# Designing a minibinder for a Podosporaceae protein

The target is a necrosis-inducing factor-domain-containing protein from Podosporaceae.

Target sequence: MKLTIPTLTLTLLLTTPSTAIPTTTKRANSCGASTFSVDTTSQATPAHCQTLITLLSSAAFPSYNWPLENTWKSMLTYDTCSFTARTTRSNTRGQIGNEDVYDLLRDTLRDGNRGGLVGAKGVMNCGGVEVEWRVLRSSGNEGGTFIPGLGRIKE

Starting binder: QTLAERLKEFLKENALNTDYKEFRKKAKKVVKEFFKEQGKESELSDPILEALLAAIKDEYKEVRKKQ

Co-folded model of the target and the binder:
Amino acid sequence: MKLTIPTLTLTLLLTTPSTAIPTTTKRANSCGASTFSVDTTSQATPAHCQTLITLLSSAAFPSYNWPLENTWKSMLTYDTCSFTARTTRSNTRGQIGNEDVYDLLRDTLRDGNRGGLVGAKGVMNCGGVEVEWRVLRSSGNEGGTFIPGLGRIKE
Amino acid sequence: QTLAERLKEFLKENALNTDYKEFRKKAKKVVKEFFKEQGKESELSDPILEALLAAIKDEYKEVRKKQ
Repeated sequence: MKLTIPTLTLTLLLTTPSTAIPTTTKRANSCGASTFSVDTTSQATPAHCQTLITLLSSAAFPSYNWPLENTWKSMLTYDTCSFTARTTRSNTRGQIGNEDVYDLLRDTLRDGNRGGLVGAKGVMNCGGVEVEWRVLRSSGNEGGTFIPGLGRIKE
Repeated sequence: QTLAERLKEFLKENALNTDYKEFRKKAKKVVKEFFKEQGKESELSDPILEALLAAIKDEYKEVRKKQ
């Protein structure tokens, strides 16, 4: 397949100091940079986490923020894969956006694979509130996948 | 119109008068039509469809509980 325009490629090369430093970029409307640790104590099948990533980026999933409290809560679960989060301080409320969850699941699939399974955890600041998160194996009782806004039918 | 808004209308029309087997078949069509209208049919893989149908099943159960 033929590439677009070689001239633009040359322009991008003018300032190429090699940056090997892994720098996480803050998100303007959600959480800032997160720490990242691989966690092998409770691992999920990568394909199940990939399904969550695809759902989060699909037409079915509009912009959404989950409310958080100090109690662990699952944002999304599919088969073995669960994304959970909480605020780190008691009596503290926060939130996490669907783009944050997407990014952390993607990072977990990219960097959190050990022995063919995935798991990770980290801590980040979301709108001034410290949040911790984990991707881990579902216990089977977190409830299923959720469609933002559909629960309003329940009243 | 979001998928959730369309499914709310679908649930109102079908949740109380349709058994789950037939309801699920119709719900699948609603989801497929939504993705087609968005030009995103290729995103609707079997795992994604099953995940969405599981969420819809939960709402079907909740609507019937409130009878």

Every structure and outcome here is a computed prediction, and no binding has been measured.

## Step 1

Binder lysine 8 to arginine is paired with glutamate 43 to leucine. Lys8 hydrogen-bonds to the target's Gly149 backbone and touches its Leu150 and Ile153, while Glu43 meets target Ser58 and bonds to the Ala59 backbone.

The pair is predicted to be harmful, so the starting design remains the baseline. No reliable binding position emerges, leaving the cause unclear.

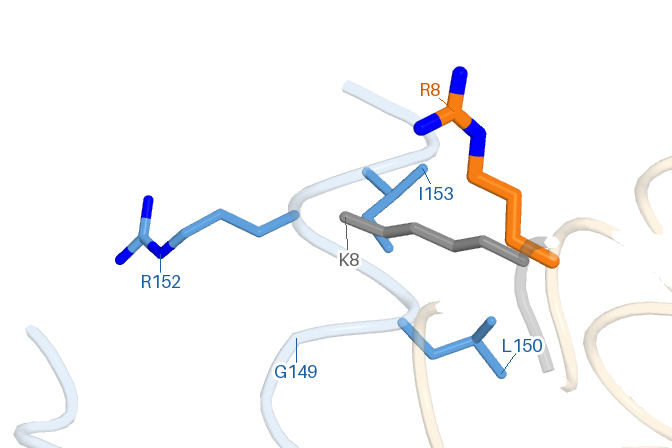
Lysine 8 to arginine near target Gly149, Leu150, Arg152 and Ile153, with the old side chain gray, the new orange and target residues blue. The close-ups each come from a single predicted structure, whose polar contacts are dashed; some don't hold up in repeat predictions, and the text doesn't count them.

## Step 2

The mutations are glutamate 43 to arginine, isoleucine 48 to serine and glutamate 62 to arginine. Glu43 contacts target Ser58 and Ala59, Ile48 rests on target Thr51, Thr54 and Leu55, and Glu62 touches target Lys154.

This set is predicted to be harmful and is dropped. The binder cannot be placed confidently, perhaps partly because serine covers the target helix poorly.

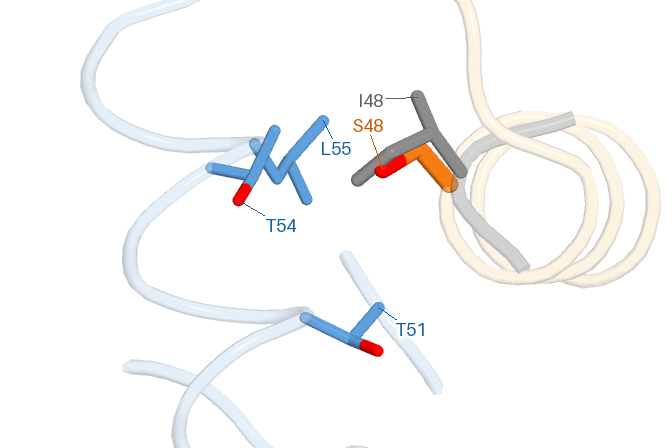
Isoleucine 48 to serine, overlaid on the baseline pose, with target Thr51, Thr54 and Leu55.

## Step 3

The binder's third helix receives isoleucine 48 to leucine and isoleucine 56 to valine. Ile48 lies against the target helix, while Ile56 has no lasting target contact.

Predicted to be very helpful, the pair enters the baseline. Leu48 keeps target Thr54 and Leu55 but leaves Thr51, and Val56 grazes target Leu150. Different branching at 48 or less bulk at 56 may improve the fit.

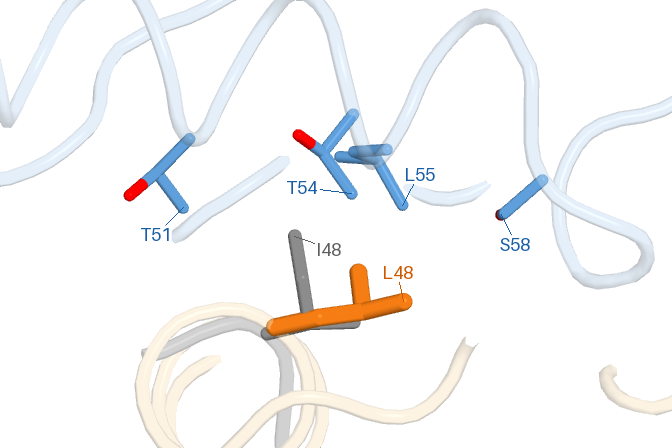
Isoleucine 48 to leucine beside target Thr51, Thr54, Leu55 and Ser58.

## Step 4

Leucine 48 to methionine accompanies alanine 51 to methionine. Leu48 touches target Thr54 and Leu55, and Ala51 sits against target Tyr78.

The combination is predicted to be very harmful and is discarded. Met48 adds target Ser58, and Met51 adds target Thr51, Leu55 and Thr145. However, binder Pro47 leaves target Thr51, and binder Asp58 loses its bond to target Gly144. The longer side chains may wedge the surfaces apart.

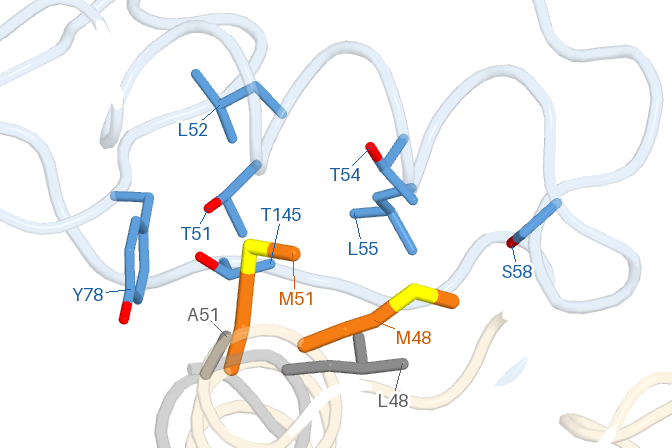
Alanine 51 and leucine 48 to methionine, with target Thr51, Thr54, Leu55, Ser58, Tyr78 and Thr145.

## Step 5

Valine 56 to leucine enlarges a residue that only brushes target Leu150.

This mutation is predicted to be very harmful, so valine stays. Leu56 meets Leu150 more fully, but binder Glu43 leaves target Ser58 and Asp58 loses its bond to target Gly144. Extra bulk probably shifts the helix.

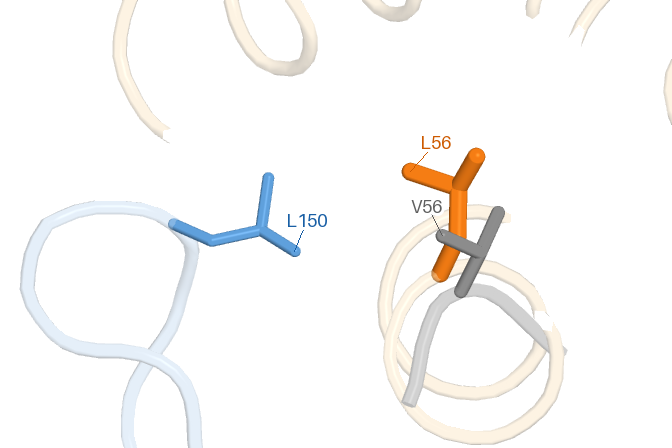
Valine 56 to leucine beside target Leu150.

## Step 6

This step combines proline 47 to tryptophan with aspartate 58 to serine. Pro47 touches target Thr51, and Asp58 bonds to the target's Gly144 backbone.

Together they are predicted to be very harmful and are set aside. The binder changes pose: Trp47 contacts target Thr51, Leu55, Tyr78, Thr145 and Glu155, while Ser58 skims target Pro62, Pro148 and Leu150. The large ring may not fit the earlier arrangement.

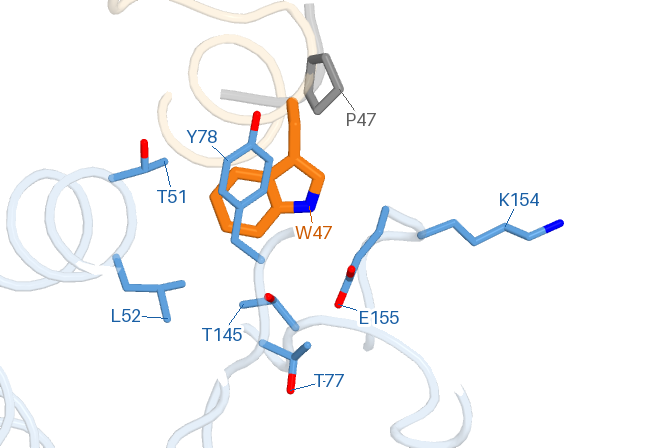
Proline 47 to tryptophan, with the old binder overlaid on the new pose, near target Thr51, Tyr78, Thr145 and Glu155.

## Step 7

Binder leucine 52 to isoleucine alters a residue lying against target Ala60 and Ile147.

It is predicted to be helpful and joins the baseline. Ile52 has the same partners, so contacts do not explain the gain. Branching nearer the backbone may suit this nonpolar patch.

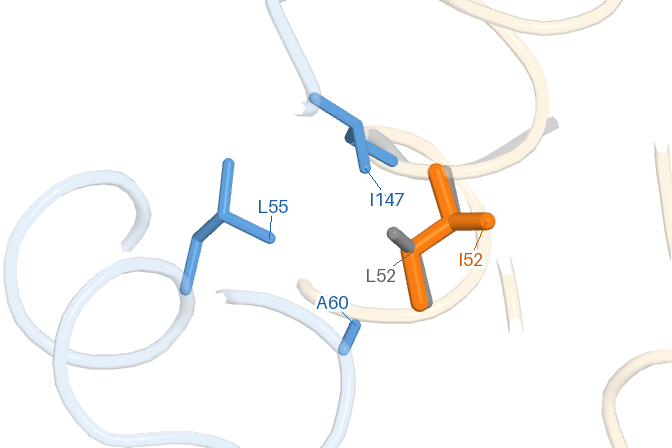
Leucine 52 to isoleucine among target Leu55, Ala60 and Ile147.

## Step 8

Valine 56 to methionine comes with glutamate 62 to aspartate. The old residues lightly touch target Leu150 and Arg152, respectively.

The baseline holds, as the pair is predicted to be very harmful. Met56 presses on Leu150, while the shorter Asp62 has no steady partner. As in step 5, bulk at 56 is a plausible cause.

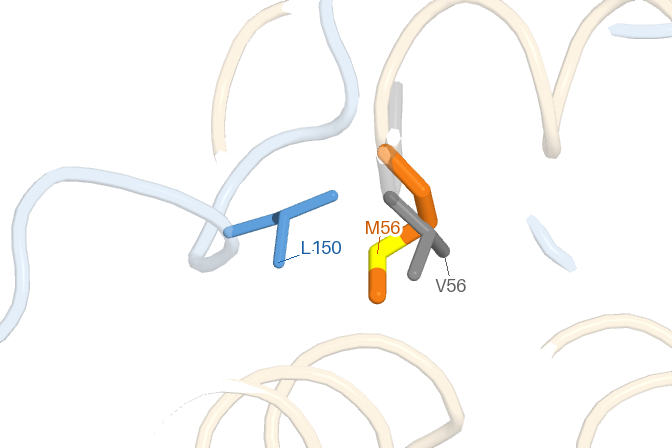
Valine 56 to methionine beside target Leu150.

## Step 9

The mutations are alanine 54 to asparagine and lysine 66 to asparagine. Ala54 grazes target Thr145, and Lys66 has no stable target contact in this baseline.

The pair is predicted to be helpful, and both are kept. Asn54 brushes target Tyr78, Gly144 and Thr145, while Asn66 stays unengaged. The benefit may be indirect: binder Glu50 now rests on and hydrogen-bonds to target Tyr78, and binder Phe35 reaches target Ser58.

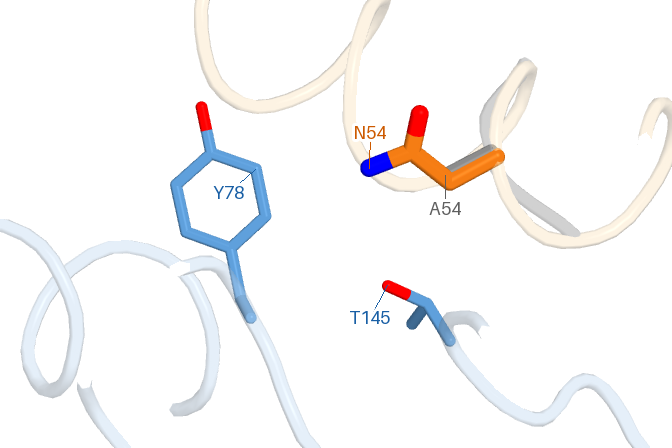
Alanine 54 to asparagine near target Tyr78 and Thr145.

## Step 10

This step tries lysine 12 to glutamate, leucine 48 to alanine and asparagine 66 to lysine. Of these, only Leu48 steadily contacts the target, at Thr54 and Leu55.

Predicted to be very harmful, the set is dropped. No dependable pose appears, plausibly because alanine is too short to replace leucine's hydrophobic contact.

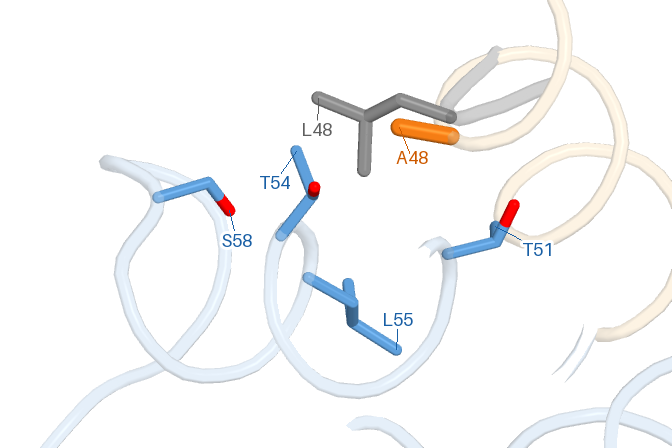
Leucine 48 to alanine, overlaid on the baseline pose, with target Thr51, Thr54, Leu55 and Ser58.

## Step 11

In the binder's first helix, leucine 11 to phenylalanine replaces a residue that just reaches target Leu150.

The mutation is predicted to be harmless but brings no clear gain, so leucine stays. Phe11 and binder Leu7 both settle against Leu150, suggesting that covering it further adds little.

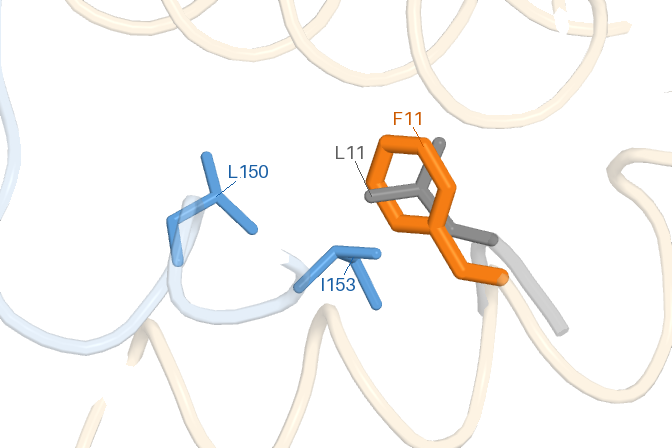
Leucine 11 to phenylalanine near target Leu150 and Ile153.

## Step 12

Threonine 18 to lysine joins glutamate 50 to aspartate and aspartate 58 to serine. Thr18, in a loop, has no steady target partner; Glu50 bonds to target Tyr78, and Asp58 to the target's Gly144 backbone.

The trio is predicted to be helpful and is carried forward. Lys18 remains unengaged, Asp50 keeps the Tyr78 bond, and Ser58 only skims target Gly143 and Gly144. Binder Phe35 trades target Ser58 for Ala59, while Leu48 gains target Ser58. Shorter side chains may let the helix seat better, though no mutation is isolated.

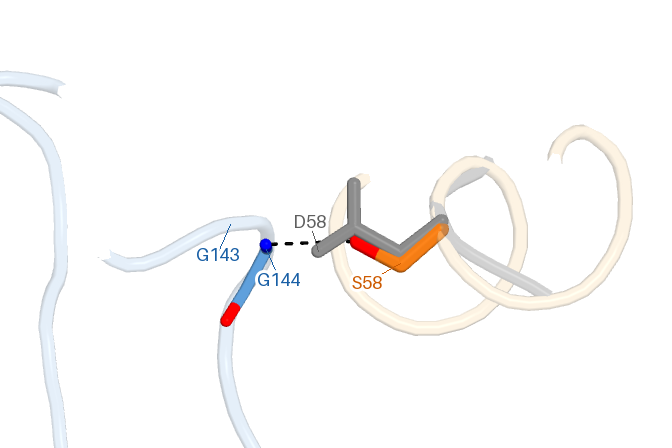
Aspartate 58 to serine, with the old binder overlaid on the new pose, near target Gly143 and Gly144.

## Step 13

Alanine 55 to glutamine lengthens a third-helix residue resting on target Thr145 and Ile147.

This is predicted to be very harmful and is not kept. Gln55 adds target Leu150, binder Leu11 reaches target Ile153, and binder Glu62 forms a salt bridge with target Arg152. These gains do not explain the result; the site may only comfortably fit a small residue.

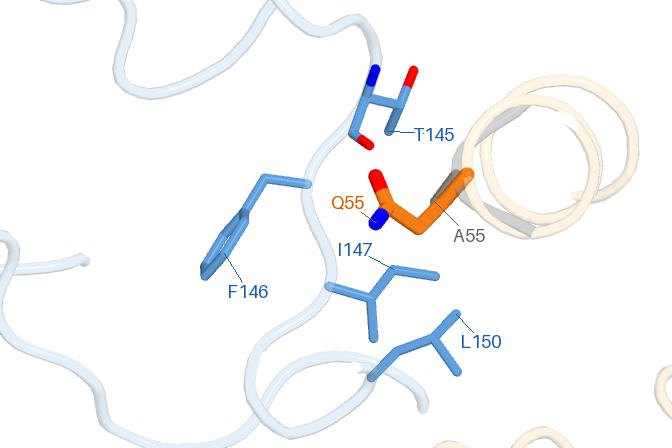
Alanine 55 to glutamine with target Thr145, Phe146, Ile147 and Leu150.

## Step 14

Alanine 55 to leucine offers the same target residues, Thr145 and Ile147, a larger nonpolar partner.

Leucine is also predicted to be very harmful, and alanine remains. It adds target Phe146, but binder Phe35, Leu48 and Ile52 lose target Ala59, Ser58 and Ala60, respectively. Size, more than polarity, seems to be the problem.

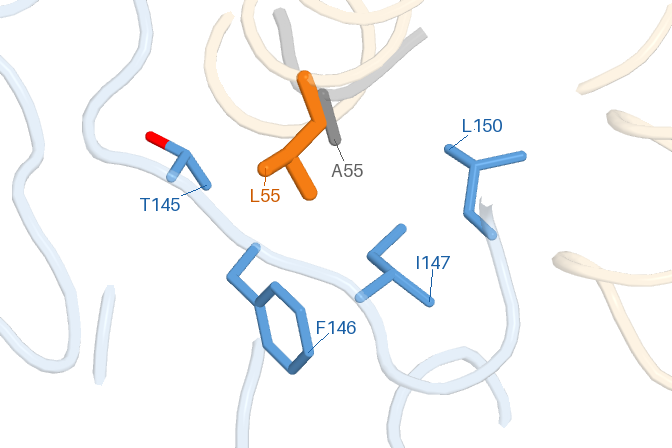
Alanine 55 to leucine with target Thr145, Phe146, Ile147 and Leu150.

## Step 15

Lysine 8 to methionine is paired with alanine 55 to glutamate. Lys8 bonds to target Gly149 and touches Ile153, while Ala55 meets target Thr145 and Ile147.

The pair is predicted to be very harmful and is rejected. Met8 touches target Leu150, Arg152 and Ile153 but loses the hydrogen bond. Glu55 adds target Leu150 and bonds to the Phe146 backbone, while binder Phe35, Leu48 and Asp50 lose contacts. Crowding at 55 and the missing Gly149 bond may both contribute.

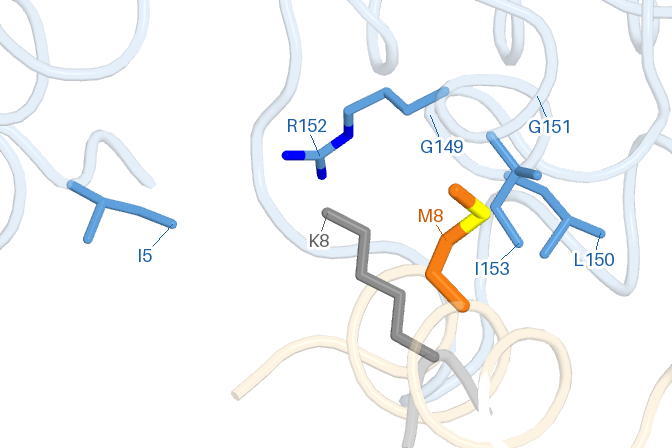
Lysine 8 to methionine near target Gly149, Leu150, Arg152 and Ile153.

## Step 16

Lysine 8 to isoleucine accompanies glutamate 43 to leucine. Lys8 holds target Gly149 and Ile153, whereas Glu43 now only grazes target Ser58 and Ala59.

Predicted to be very harmful, these mutations are discarded. The binder finds no convincing placement, possibly because isoleucine's side chain cannot donate a hydrogen bond.

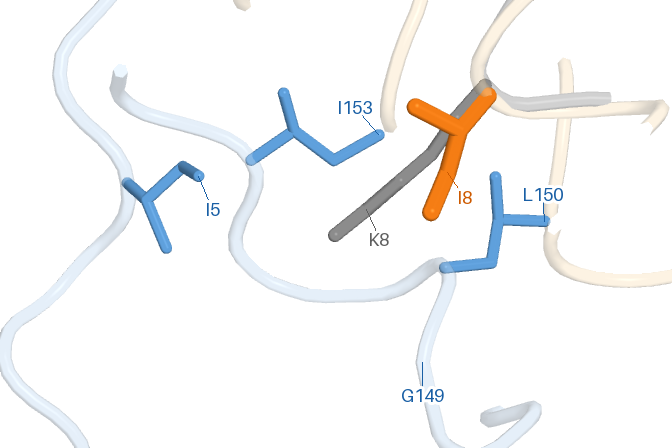
Lysine 8 to isoleucine, overlaid on the baseline pose, with target Gly149, Leu150 and Ile153.

## Step 17

Phenylalanine 35 to tyrosine adds a hydroxyl to a second-helix ring lying against target Ala59 and Ala60.

The mutation is predicted to be harmful, so phenylalanine stays. Tyr35 keeps Ala59 and hydrogen-bonds to target Ser58 and the Ala60 backbone. Those bonds may not repay the cost of removing the hydroxyl from water.

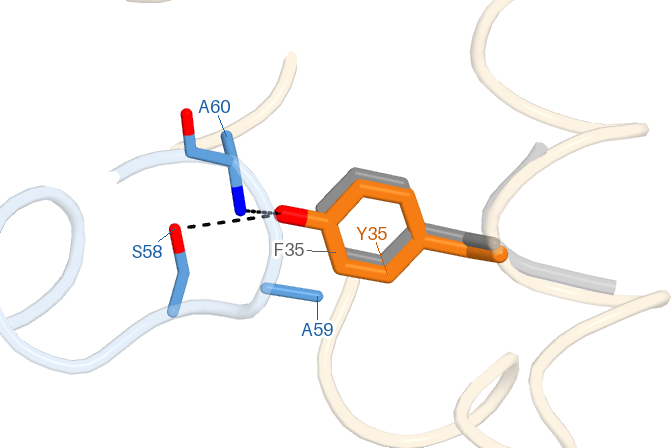
Phenylalanine 35 to tyrosine beside target Ser58, Ala59 and Ala60.

## Step 18

The mutations are lysine 8 to tyrosine, leucine 11 to alanine and proline 47 to tyrosine. Lys8 contacts target Gly149 and Ile153, Leu11 brushes target Leu150, and Pro47 touches target Thr51.

The set is predicted to be very harmful, leaving the baseline unchanged. Without a trustworthy pose the cause is uncertain, though losing Lys8 and enlarging residue 47 both echo earlier setbacks.

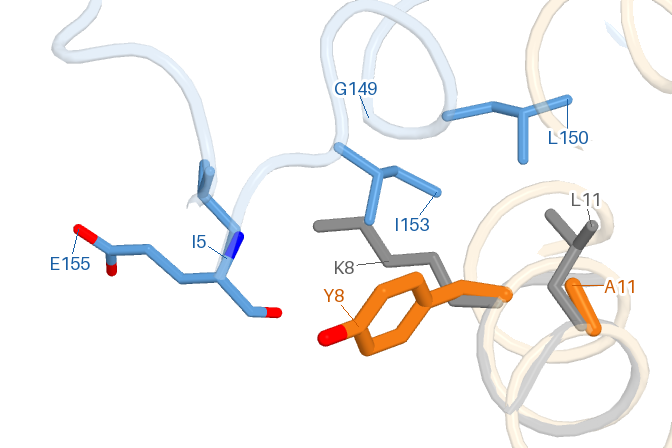
Lysine 8 to tyrosine and leucine 11 to alanine, overlaid on the baseline pose, with target Gly149, Leu150 and Ile153.

## What the predictions favor

The best design comes from step 12. It has a confidently modelled interface and is predicted to be far better than the start, carrying the new residues Lys18, Leu48, Asp50, Ile52, Asn54, Val56, Ser58 and Asn66.

Final binder: QTLAERLKEFLKENALNKDYKEFRKKAKKVVKEFFKEQGKESELSDPLLDAILNAVKSEYKEVRKNQ

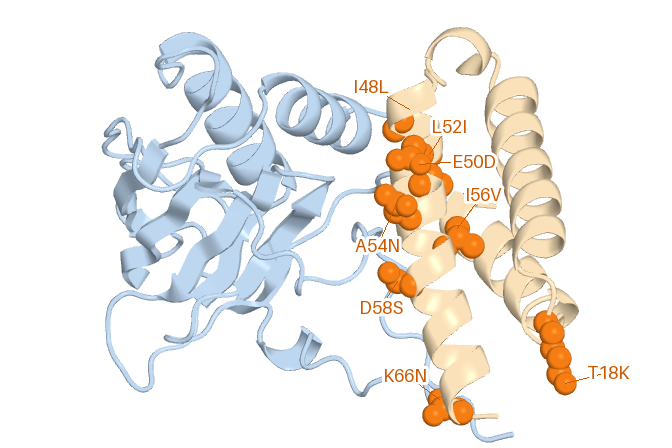
The final complex, with the target pale blue, the binder pale orange and side chains that differ from the start as orange spheres.

The predictions favor closely fitted hydrophobic residues on the binder's third helix: leucine at 48 against target Thr54 and Leu55, isoleucine at 52 against target Ala60 and Ile147, and alanine at 55 against target Thr145 and Ile147. A carboxylate at 50 supplies a hydrogen bond to target Tyr78. On the other helices, they favor phenylalanine at 35 over target Ala59 and Ala60, and lysine at 8 for the target's Gly149 backbone.

The clearest things to avoid are enlarging binder Ala55 or Val56 and adding a hydroxyl to Phe35. Combined mutations also argue, less directly, against bulk at 47 or 51, a small residue at 48, and replacing Lys8 or Glu43. On this target, predicted binding benefits more from side chains that fit than from side chains that touch more residues.